# Designing a minibinder against 8-oxo-dGTP diphosphatase

The starting design is an 82-residue helical minibinder that rests both of its ends against the target, an 8-oxo-dGTP diphosphatase from Acidobacteriaceae. All structures here are modelled, and every effect on binding is judged by computer rather than measured.

Target sequence: MAKTHAPGPALRFVAAALIVRDKEVLIGQRRADQAMASLWEFPGGKIEPGESAQEALARELTEELGIQAEVGPAVTRIRHHYRHGGAVDLQFFAVRAFAGEINNQIYQQVRWVRLEDLPGYDFLAADRGLIRDLAAGKYL

Starting binder: RLLQPDDIDDPEELRAFVAEQGLRVVRNSPHPRAPEVLRRVREDGSLSPDEKLRLLYSVLFDGPPASLEDPAAFFALNFILR

The predicted pose of the binder on its target:
């Protein structure tokens, strides 16, 4: 079969939070019964039409963790191209303050982790570069 | 270390991996056709990995992917993101 051009899969725009407390950041482990099970990620989600990235992130943090977050400045923006097609545009925001208590609504577990310890966790491939940068002392 | 699509070199292996991920999502789907699709993907040994992906896609997105030429790439993106 002749090889065709790779399809042009959708580019997704995602906002995610680096929620910081006492030199630790909050990470979430994907559920055992979902795709890409048990891999780690930062809380966040898709930016919907008509939302700013900050608005989307605030909404997602309420939905996922039950908190009302003060969405800080964007610390970095990454466009990750998957080896086999598709891309995600990830904006990461510092969150240094929030109201309410963390009430995990979607993750298998959540953990507060020191930045230097992040490389010990199995993160989604799109986050691997950020993990190295954070562990090296960048952005926060 | 858990396997991810970016770590897979072989396209056939990738399609099989993504189909397995799709089974996890469809298992929890409220779609009326989900039980039949789950049974077929698990039990019909004549289905190719691409045919399995197309069946799973039909449940997840309420129809075939009319705009996609390679559903494995679309599934990988959707399963990697939240």
């Amino acid at each position: 079969m002749a090889k065709t051009h790779a399809p042009g899969p959708a580019l997704r725009f995602v906002a995610a939070a680096l929620i910081v407390r006492d030199k630790e950041v909050l990470i979430g482990q994907r559920r055992a019964d979902q795709a890409m099970a048990s891999l780690w990620e930062f809380p966040g989600g898709k930016i919907e039409p008509g939302e700013s990235a900050q608005e989307a992130l605030a909404r997602e943090l309420t939905e996922e963790l039950g908190i009302q977050a003060e969405v800080g400045p964007a610390v970095t923006r990454i466009r990750h191209h998957y080896r086999h097609g598709g891309a995600v545009d990830l904006q990461f925001f510092a969150v240094r303050a929030f109201a309410g208590e963390i009430n995990n609504q979607i993750y298998q577990q959540v953990r507060w982790v020191r930045l230097e310890d992040l490389p010990g966790y199995d993160f989604l491939a799109a986050d691997r570069g950020l993990i190295r940068d954070l562990a090296a002392g960048k952005y926060l | 270390r858990l396997l991810q699509p970016d770590d897979i070199d072989d396209p056939e292996e990738l399609r099989a991996f993504v189909a397995e991920q799709g089974l996890r999502v469809v298992r929890n789907s409220p779609h009326p056709r989900a039980p039949e699709v789950l049974r077929r993907v698990r039990e019909d040994g004549s289905l190719s990995p691409d045919e399995k992906l197309r069946l799973l896609y039909s449940v997840l997105f309420d129809g075939p992917p009319a705009s996609l030429e390679d559903p494995a790439a679309f599934f990988a993106l959707n399963f990697i993101l939240r």

The binder's N-terminal loop runs past target M36, L39, H80–H84 and D122–R128, while its first helix lies against M36 and H84. Its fourth helix and C-terminal tail reach the target strand bearing R12 and V14. Each variant is compared with the parent sequence, the best design up to that point, and replacements always refer to the binder.

## The terminal arms and the body behind them

What does I8V+A66S+L77D do to the starting design? Predicted affinity decreases. Binder L77 lies against target A10, R12 and Y82, whereas aspartate keeps A10 and makes a backbone hydrogen bond to R12. Binder position 8 loses its backbone bonds to target R83 and H84, and position 66 stays off the interface. Either set of lost contacts could explain the drop.

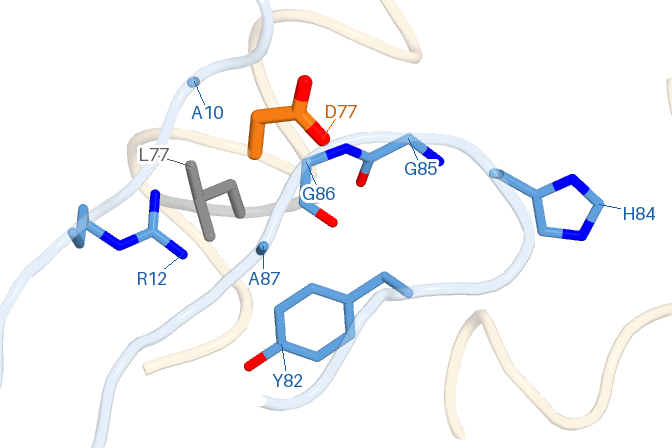
L77D near target A10, R12 and Y82, with the old side chain gray, the new one orange and target residues blue. Each close-up shows one of several predicted models, with close polar atoms joined by dashes; the description keeps to bonds found in a majority of the models.

How does L2K+D7N+E69M compare? It underperforms in silico. Lysine still reaches target S38 and L39 but lacks the backbone hydrogen bond that binder L2 makes to target D122. Neutral asparagine gives up the salt bridge to target R128, and position 69 has no lasting contact. The N-terminal loop is probably less well anchored.

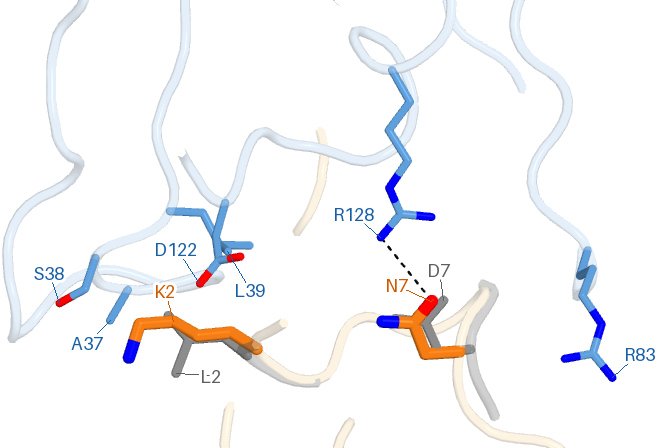
L2K+D7N beside target S38, L39, D122 and R128.

What follows from P64D+A76M? Predicted affinity increases, and this becomes the parent sequence. Binder position 64 remains clear of the target, and M76 only grazes target H84. The binder settles differently, however, bringing its L81 against target Y82 and its R82 against L90. The benefit may be indirect, and neither replacement can be credited alone.

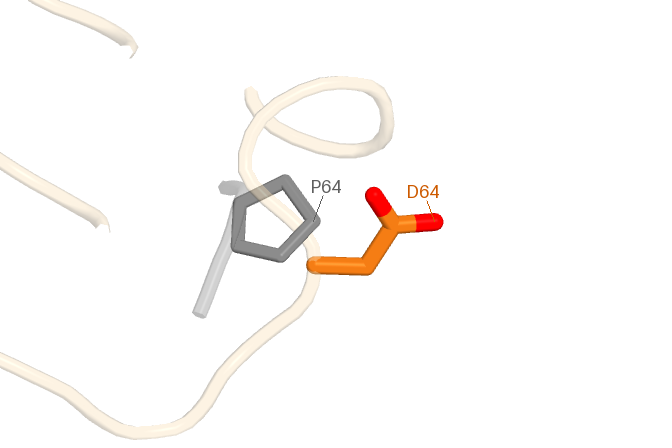
P64D, with the old binder laid onto the new pose and no target residue close enough to draw.

Where does L2F+A73E+L77I land? It scores far below the parent sequence. Beforehand, binder L2 sits against target S38 and L39, L77 meets target P7 and R12, and A73 has no stable partner. The variant cannot be placed reliably on the target, so there are no new contacts to interpret.

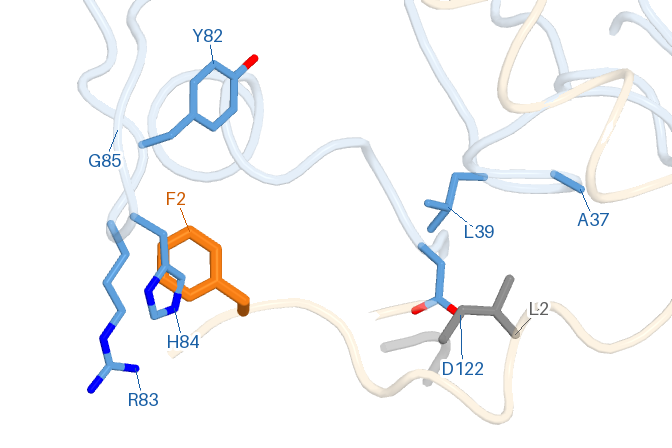
L2F, laid onto the earlier design's pose, near target A37, L39 and D122.

And G45P on its own? It is predicted to be advantageous and joins the parent sequence. Neither residue engages the target, so contacts do not explain the gain. Proline restricts the backbone far more than glycine does and may steady this binder loop.

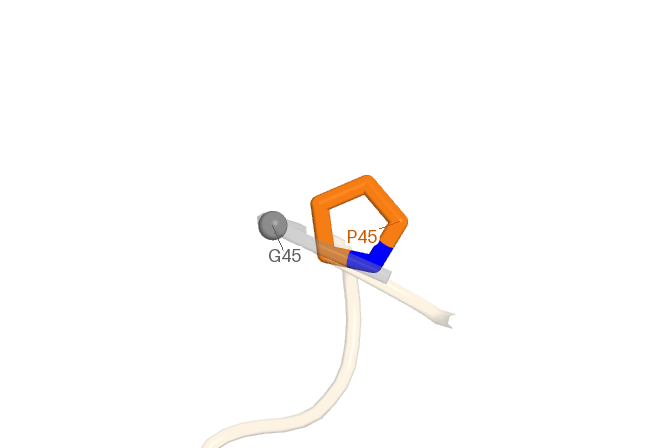
G45P, with no target residue near enough to be shown.

## The first helix and the C-terminal end

What is the effect of Q21S+R27M+N78M? Predicted affinity is much lower. Binder Q21 and N78 hydrogen-bond to the backbone of target M36 and G8 respectively, while R27 rests against target D33. None of the replacements holds a contact, and binder F17 and R24 also slip from the target's Q34–M36 stretch. Serine is probably too short to stand in for glutamine, and methionine lacks asparagine's amide.

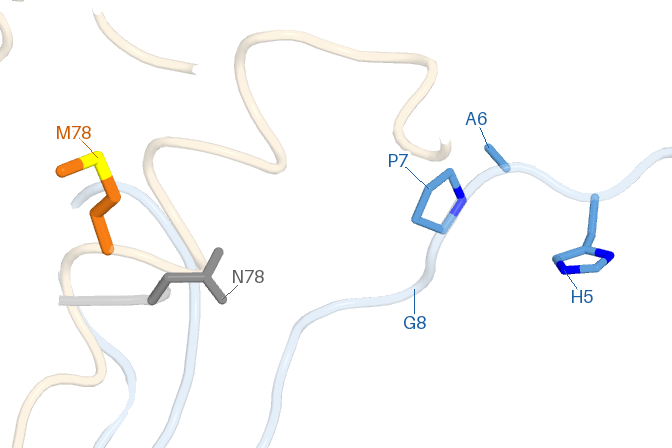
N78M beside target H5, A6, P7 and G8.

How does the single replacement L14S fare? It scores below the parent sequence. Serine keeps leucine's contact with target H84 and adds a hydrogen bond to it. But the binder moves, separating its F17 from target M36 and breaking its P5 backbone bond to H84. In this setting, the new bond apparently does not make up for the rearrangement.

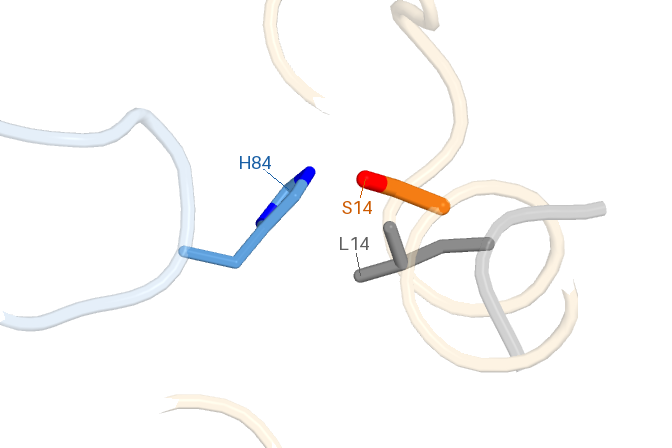
L14S next to target H84.

What about R27V+L77S? This pair underperforms in silico. Valine only brushes target D33, which arginine lay against. Serine turns leucine's glancing contacts into hydrogen bonds with target A10 and R12. Since position 77 gains contacts, the loss at position 27 is the likelier cause, though the pair does not isolate it.

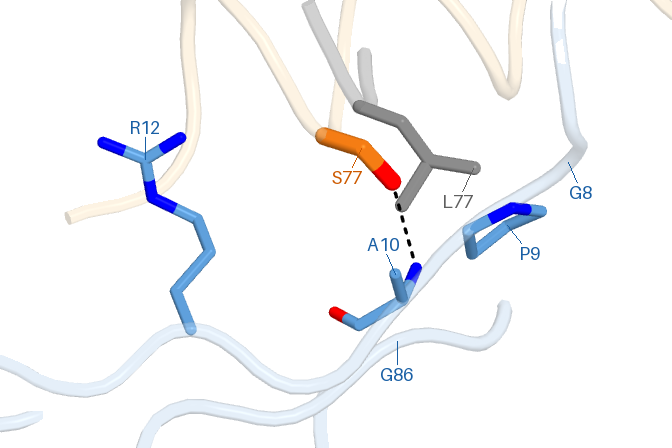
L77S among target G8, P9, A10, R12 and G86.

How does the interface respond to I8T+L81I? Predicted affinity decreases. Threonine retains the backbone bond to target H84 but not the one to R83. Isoleucine stays against target Y82 and adds contacts with R12 and G86. At the other end of the chain, binder L2 loses target S38 and D122, which may outweigh those additions.

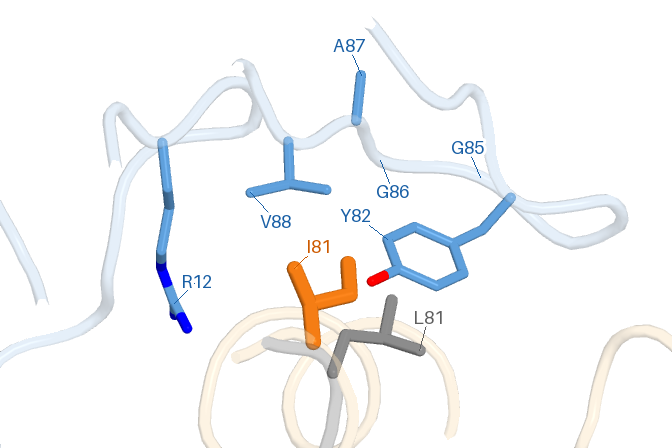
L81I near target R12, Y82 and G86.

What happens with P5Y+L81F? The combination is predicted to be severely damaging. Tyrosine keeps proline's contact with target M36 but not its backbone bond to H84. Phenylalanine leaves target Y82 for the nonpolar V14, V88 and L90, while binder I80 loses M36. The larger ring may find its new contacts at the cost of displacing the tail.

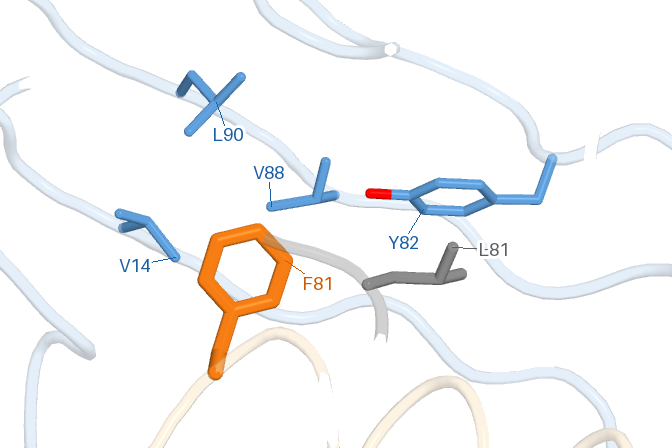
L81F, with the old binder laid onto the new pose, among target V14, Y82, V88 and L90.

What does L2F+F61H+R82I bring? Predicted affinity is lower. Binder R82 has hydrogen bonds to target R12, F42 and Y82 and a salt bridge to D127, whereas isoleucine offers only side-chain contact with R12, V14 and K46. Binder position 2 comes away from the target, and position 61 loses target H5. The missing polar network is one plausible cause among several.

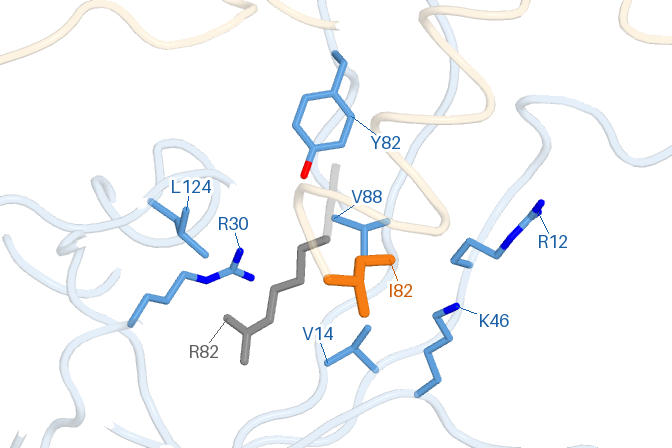
R82I near target R12, V14, K46 and Y82.

## The central helices and the tail

How does L38R+L53M+F61Q rank? It falls below the parent sequence in silico. Binder positions 38 and 53 are off the interface before and after, and glutamine loses the contact of binder F61 with target H5. That loss may matter, or the replacements may disturb the binder's own helices.

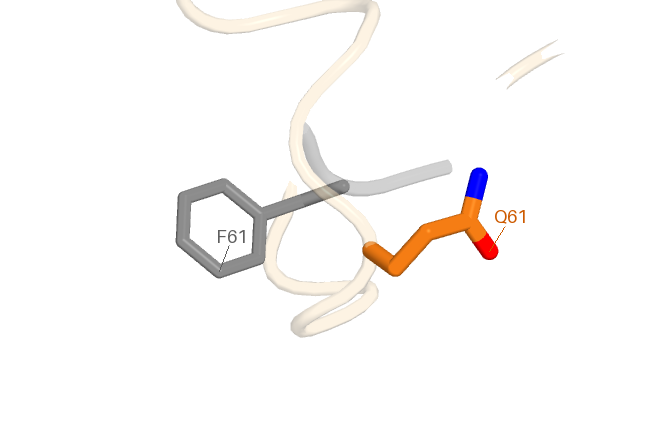
F61Q, with the old binder laid onto the new pose and no target residue within drawing range.

What comes of F79V by itself? Predicted affinity decreases sharply. Both side chains merely skim target A35, so local contacts explain little. Elsewhere, binder R1 loses target D122, R24 loses A35, and R82 loses its backbone bond to target Y82. In this parent sequence, the ring may help position other residues.

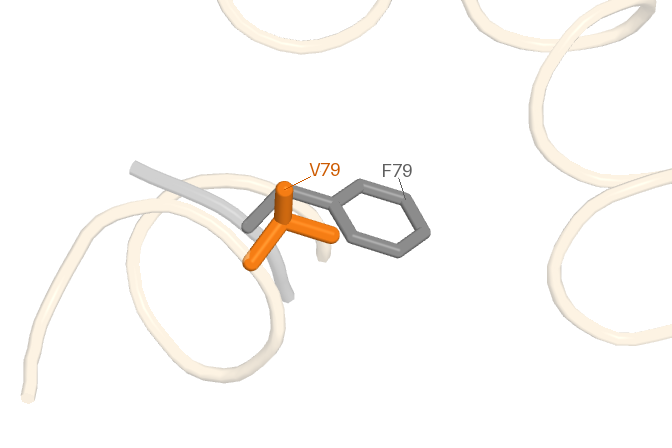
F79V, with no target residue close enough to appear.

And F17L+F79K+R82K? This variant heavily underperforms in silico. Leucine does not maintain the contact of binder F17 with target M36, and K79 turns toward target H84. K82 keeps none of arginine's interactions, and binder I80 and L81 lose target M36 and Y82. Positive charge alone seems insufficient at position 82, although the other replacements could also dislodge the tail.

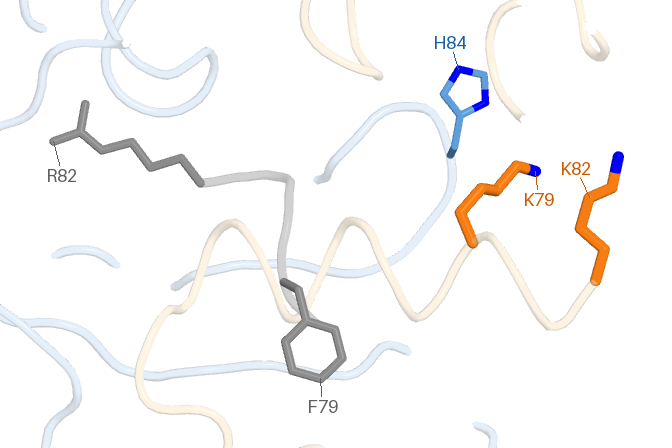
R82K+F79K, with the old binder laid onto the new pose, and target H84.

## The N-terminal loop and neighbouring helices

What does L2E do alone? It scores far below the parent sequence. Glutamate preserves the contact with target L39 and the backbone bond to D122, but loses S38. A negative charge between a nonpolar leucine and an acidic aspartate is probably unfavorable.

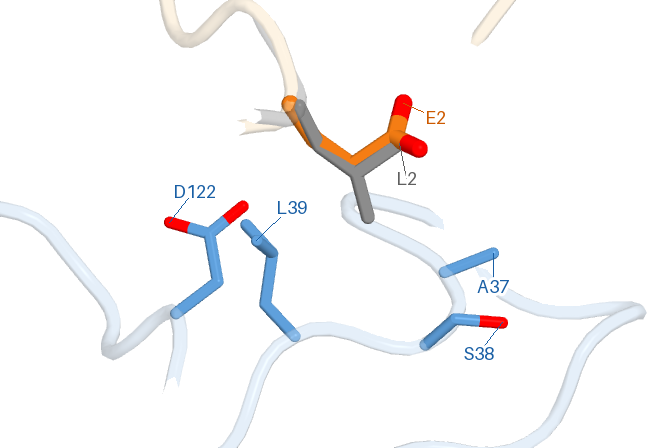
L2E beside target A37, S38, L39 and D122.

How does L2F+Q4F+L81M perform? Predicted affinity is far lower, and the model finds no dependable placement for the binder. In the parent sequence, binder Q4 nestles among target M36, L39, L124 and A125 and hydrogen-bonds to the backbone of F123 and A125. Phenylalanine's side chain cannot make those bonds. Binder L2 and L81 also hold contacts, so the cause remains unassigned.

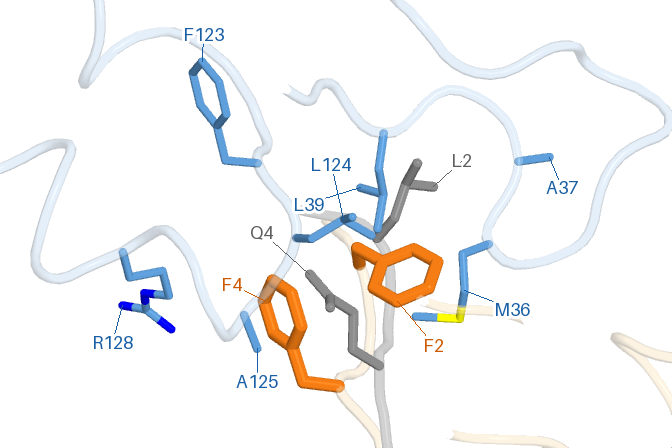
Q4F+L2F near target M36, L39, F123, L124 and A125.

What if L14S+L77S+F79V are made together? The variant outperforms the parent sequence in silico and takes its place. Binder S14 stays against target H84, S77 hydrogen-bonds to the backbone of target A10 and A87, and V79 grazes target R12. Binder P11, Q21 and R24 add contacts with target H84, M36 and Q34 respectively.

L14S and F79V each lower predicted affinity alone, and L77S does so alongside R27V. Their effects evidently depend on context, and the smaller side chains may together let both helices seat better.

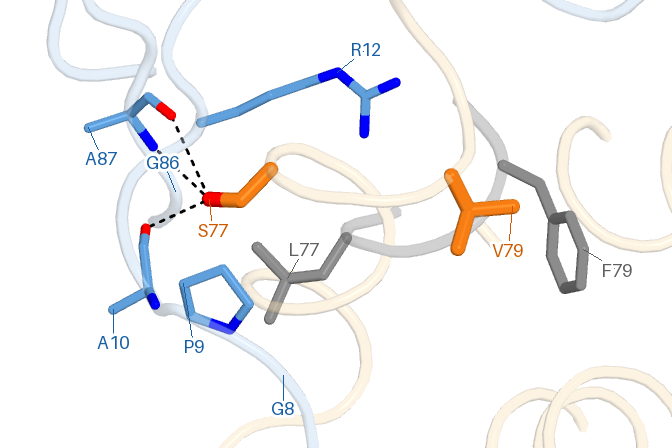
L77S+F79V near target A10, R12 and A87.

How does I8R+D9E affect this parent sequence? It is predicted to be strongly damaging. Binder R8 keeps the backbone bond to target H84, and E9 still touches target R83, but the salt bridge made by D9 disappears. Glutamate's extra length may misalign the pair, or the added arginine may be unwelcome near target R83.

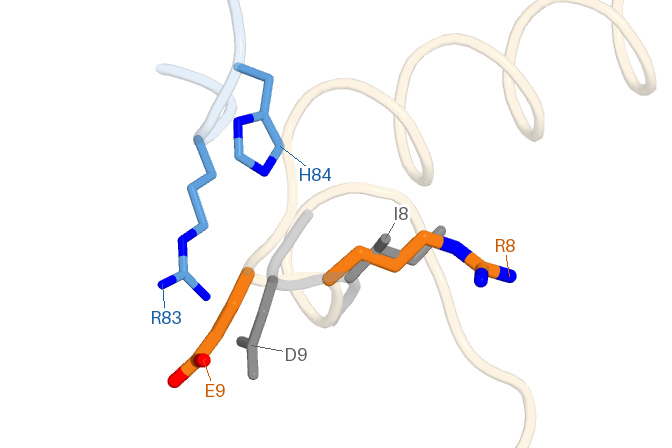
I8R+D9E beside target R83 and H84.

Where does L2Q+D9F+I80L stand? It is predicted to be tolerated, scoring about level, and the parent sequence is retained. Glutamine keeps target L39 and D122 and trades S38 for a hydrogen bond to the A37 backbone. Phenylalanine loses the salt bridge but stays against target R83 and gains a backbone bond to H84. Leucine keeps target R30 and A35 while losing M36. The gains may offset the losses.

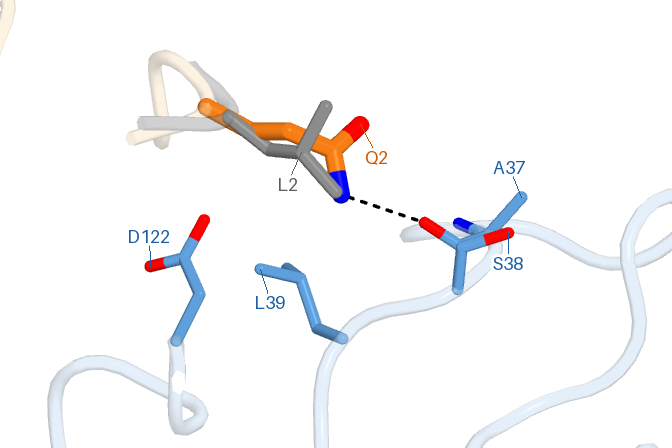
L2Q near target A37, S38, L39 and D122.

## What this target asks of a binder

The best design carries L14S+G45P+P64D+A76M+L77S+F79V. It scores far above the starting design, and its interface is modelled with confidence.

Final binder: RLLQPDDIDDPEESRAFVAEQGLRVVRNSPHPRAPEVLRRVREDPSLSPDEKLRLLYSVLFDGDPASLEDPAAFFMSNVILR

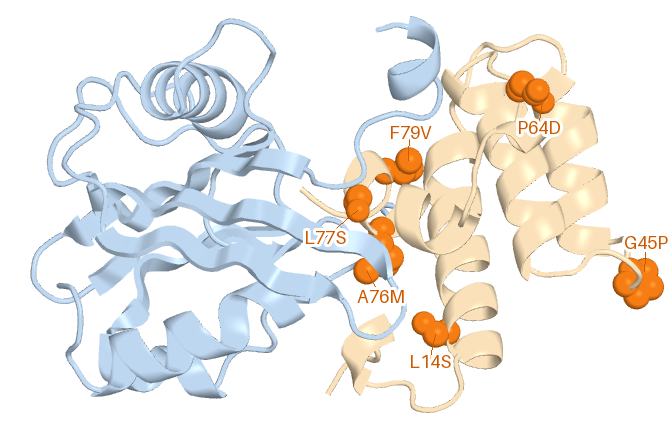
The whole final complex, with the target pale blue, the binder pale orange and side chains that differ from the start as orange spheres.

The predictions favor a binder anchored at both ends. In the N-terminal loop, they favor leucine at position 2 against target S38 and L39, with glutamine tolerated in one combination. Binder Q4 supplies an amide for the backbone of target F123 and A125, while D7 and D9 pair with target R128 and R83, though the latter salt bridge is not indispensable. Along the first helix, aromatic F17 and the long polar Q21 and R24 hold the target's A32–M36 loop.

At the C-terminal end, the predictions favor nonpolar residues at binder positions 80 and 81, facing target A35, M36 and Y82, and arginine at 82 to reach target E41 and D127. Serines at 14 and 77 and valine at 79 are favored as a set. Away from the interface, P45 is favored, as is D64 when paired with M76 at the interface.

The clearest things to avoid, by these predictions, are glutamate at binder position 2 and L14S or F79V in isolation. Variants with lysine or phenylalanine at position 2, or with Q4, Q21, L81 or R82 replaced, also score lower, though always with other replacements present.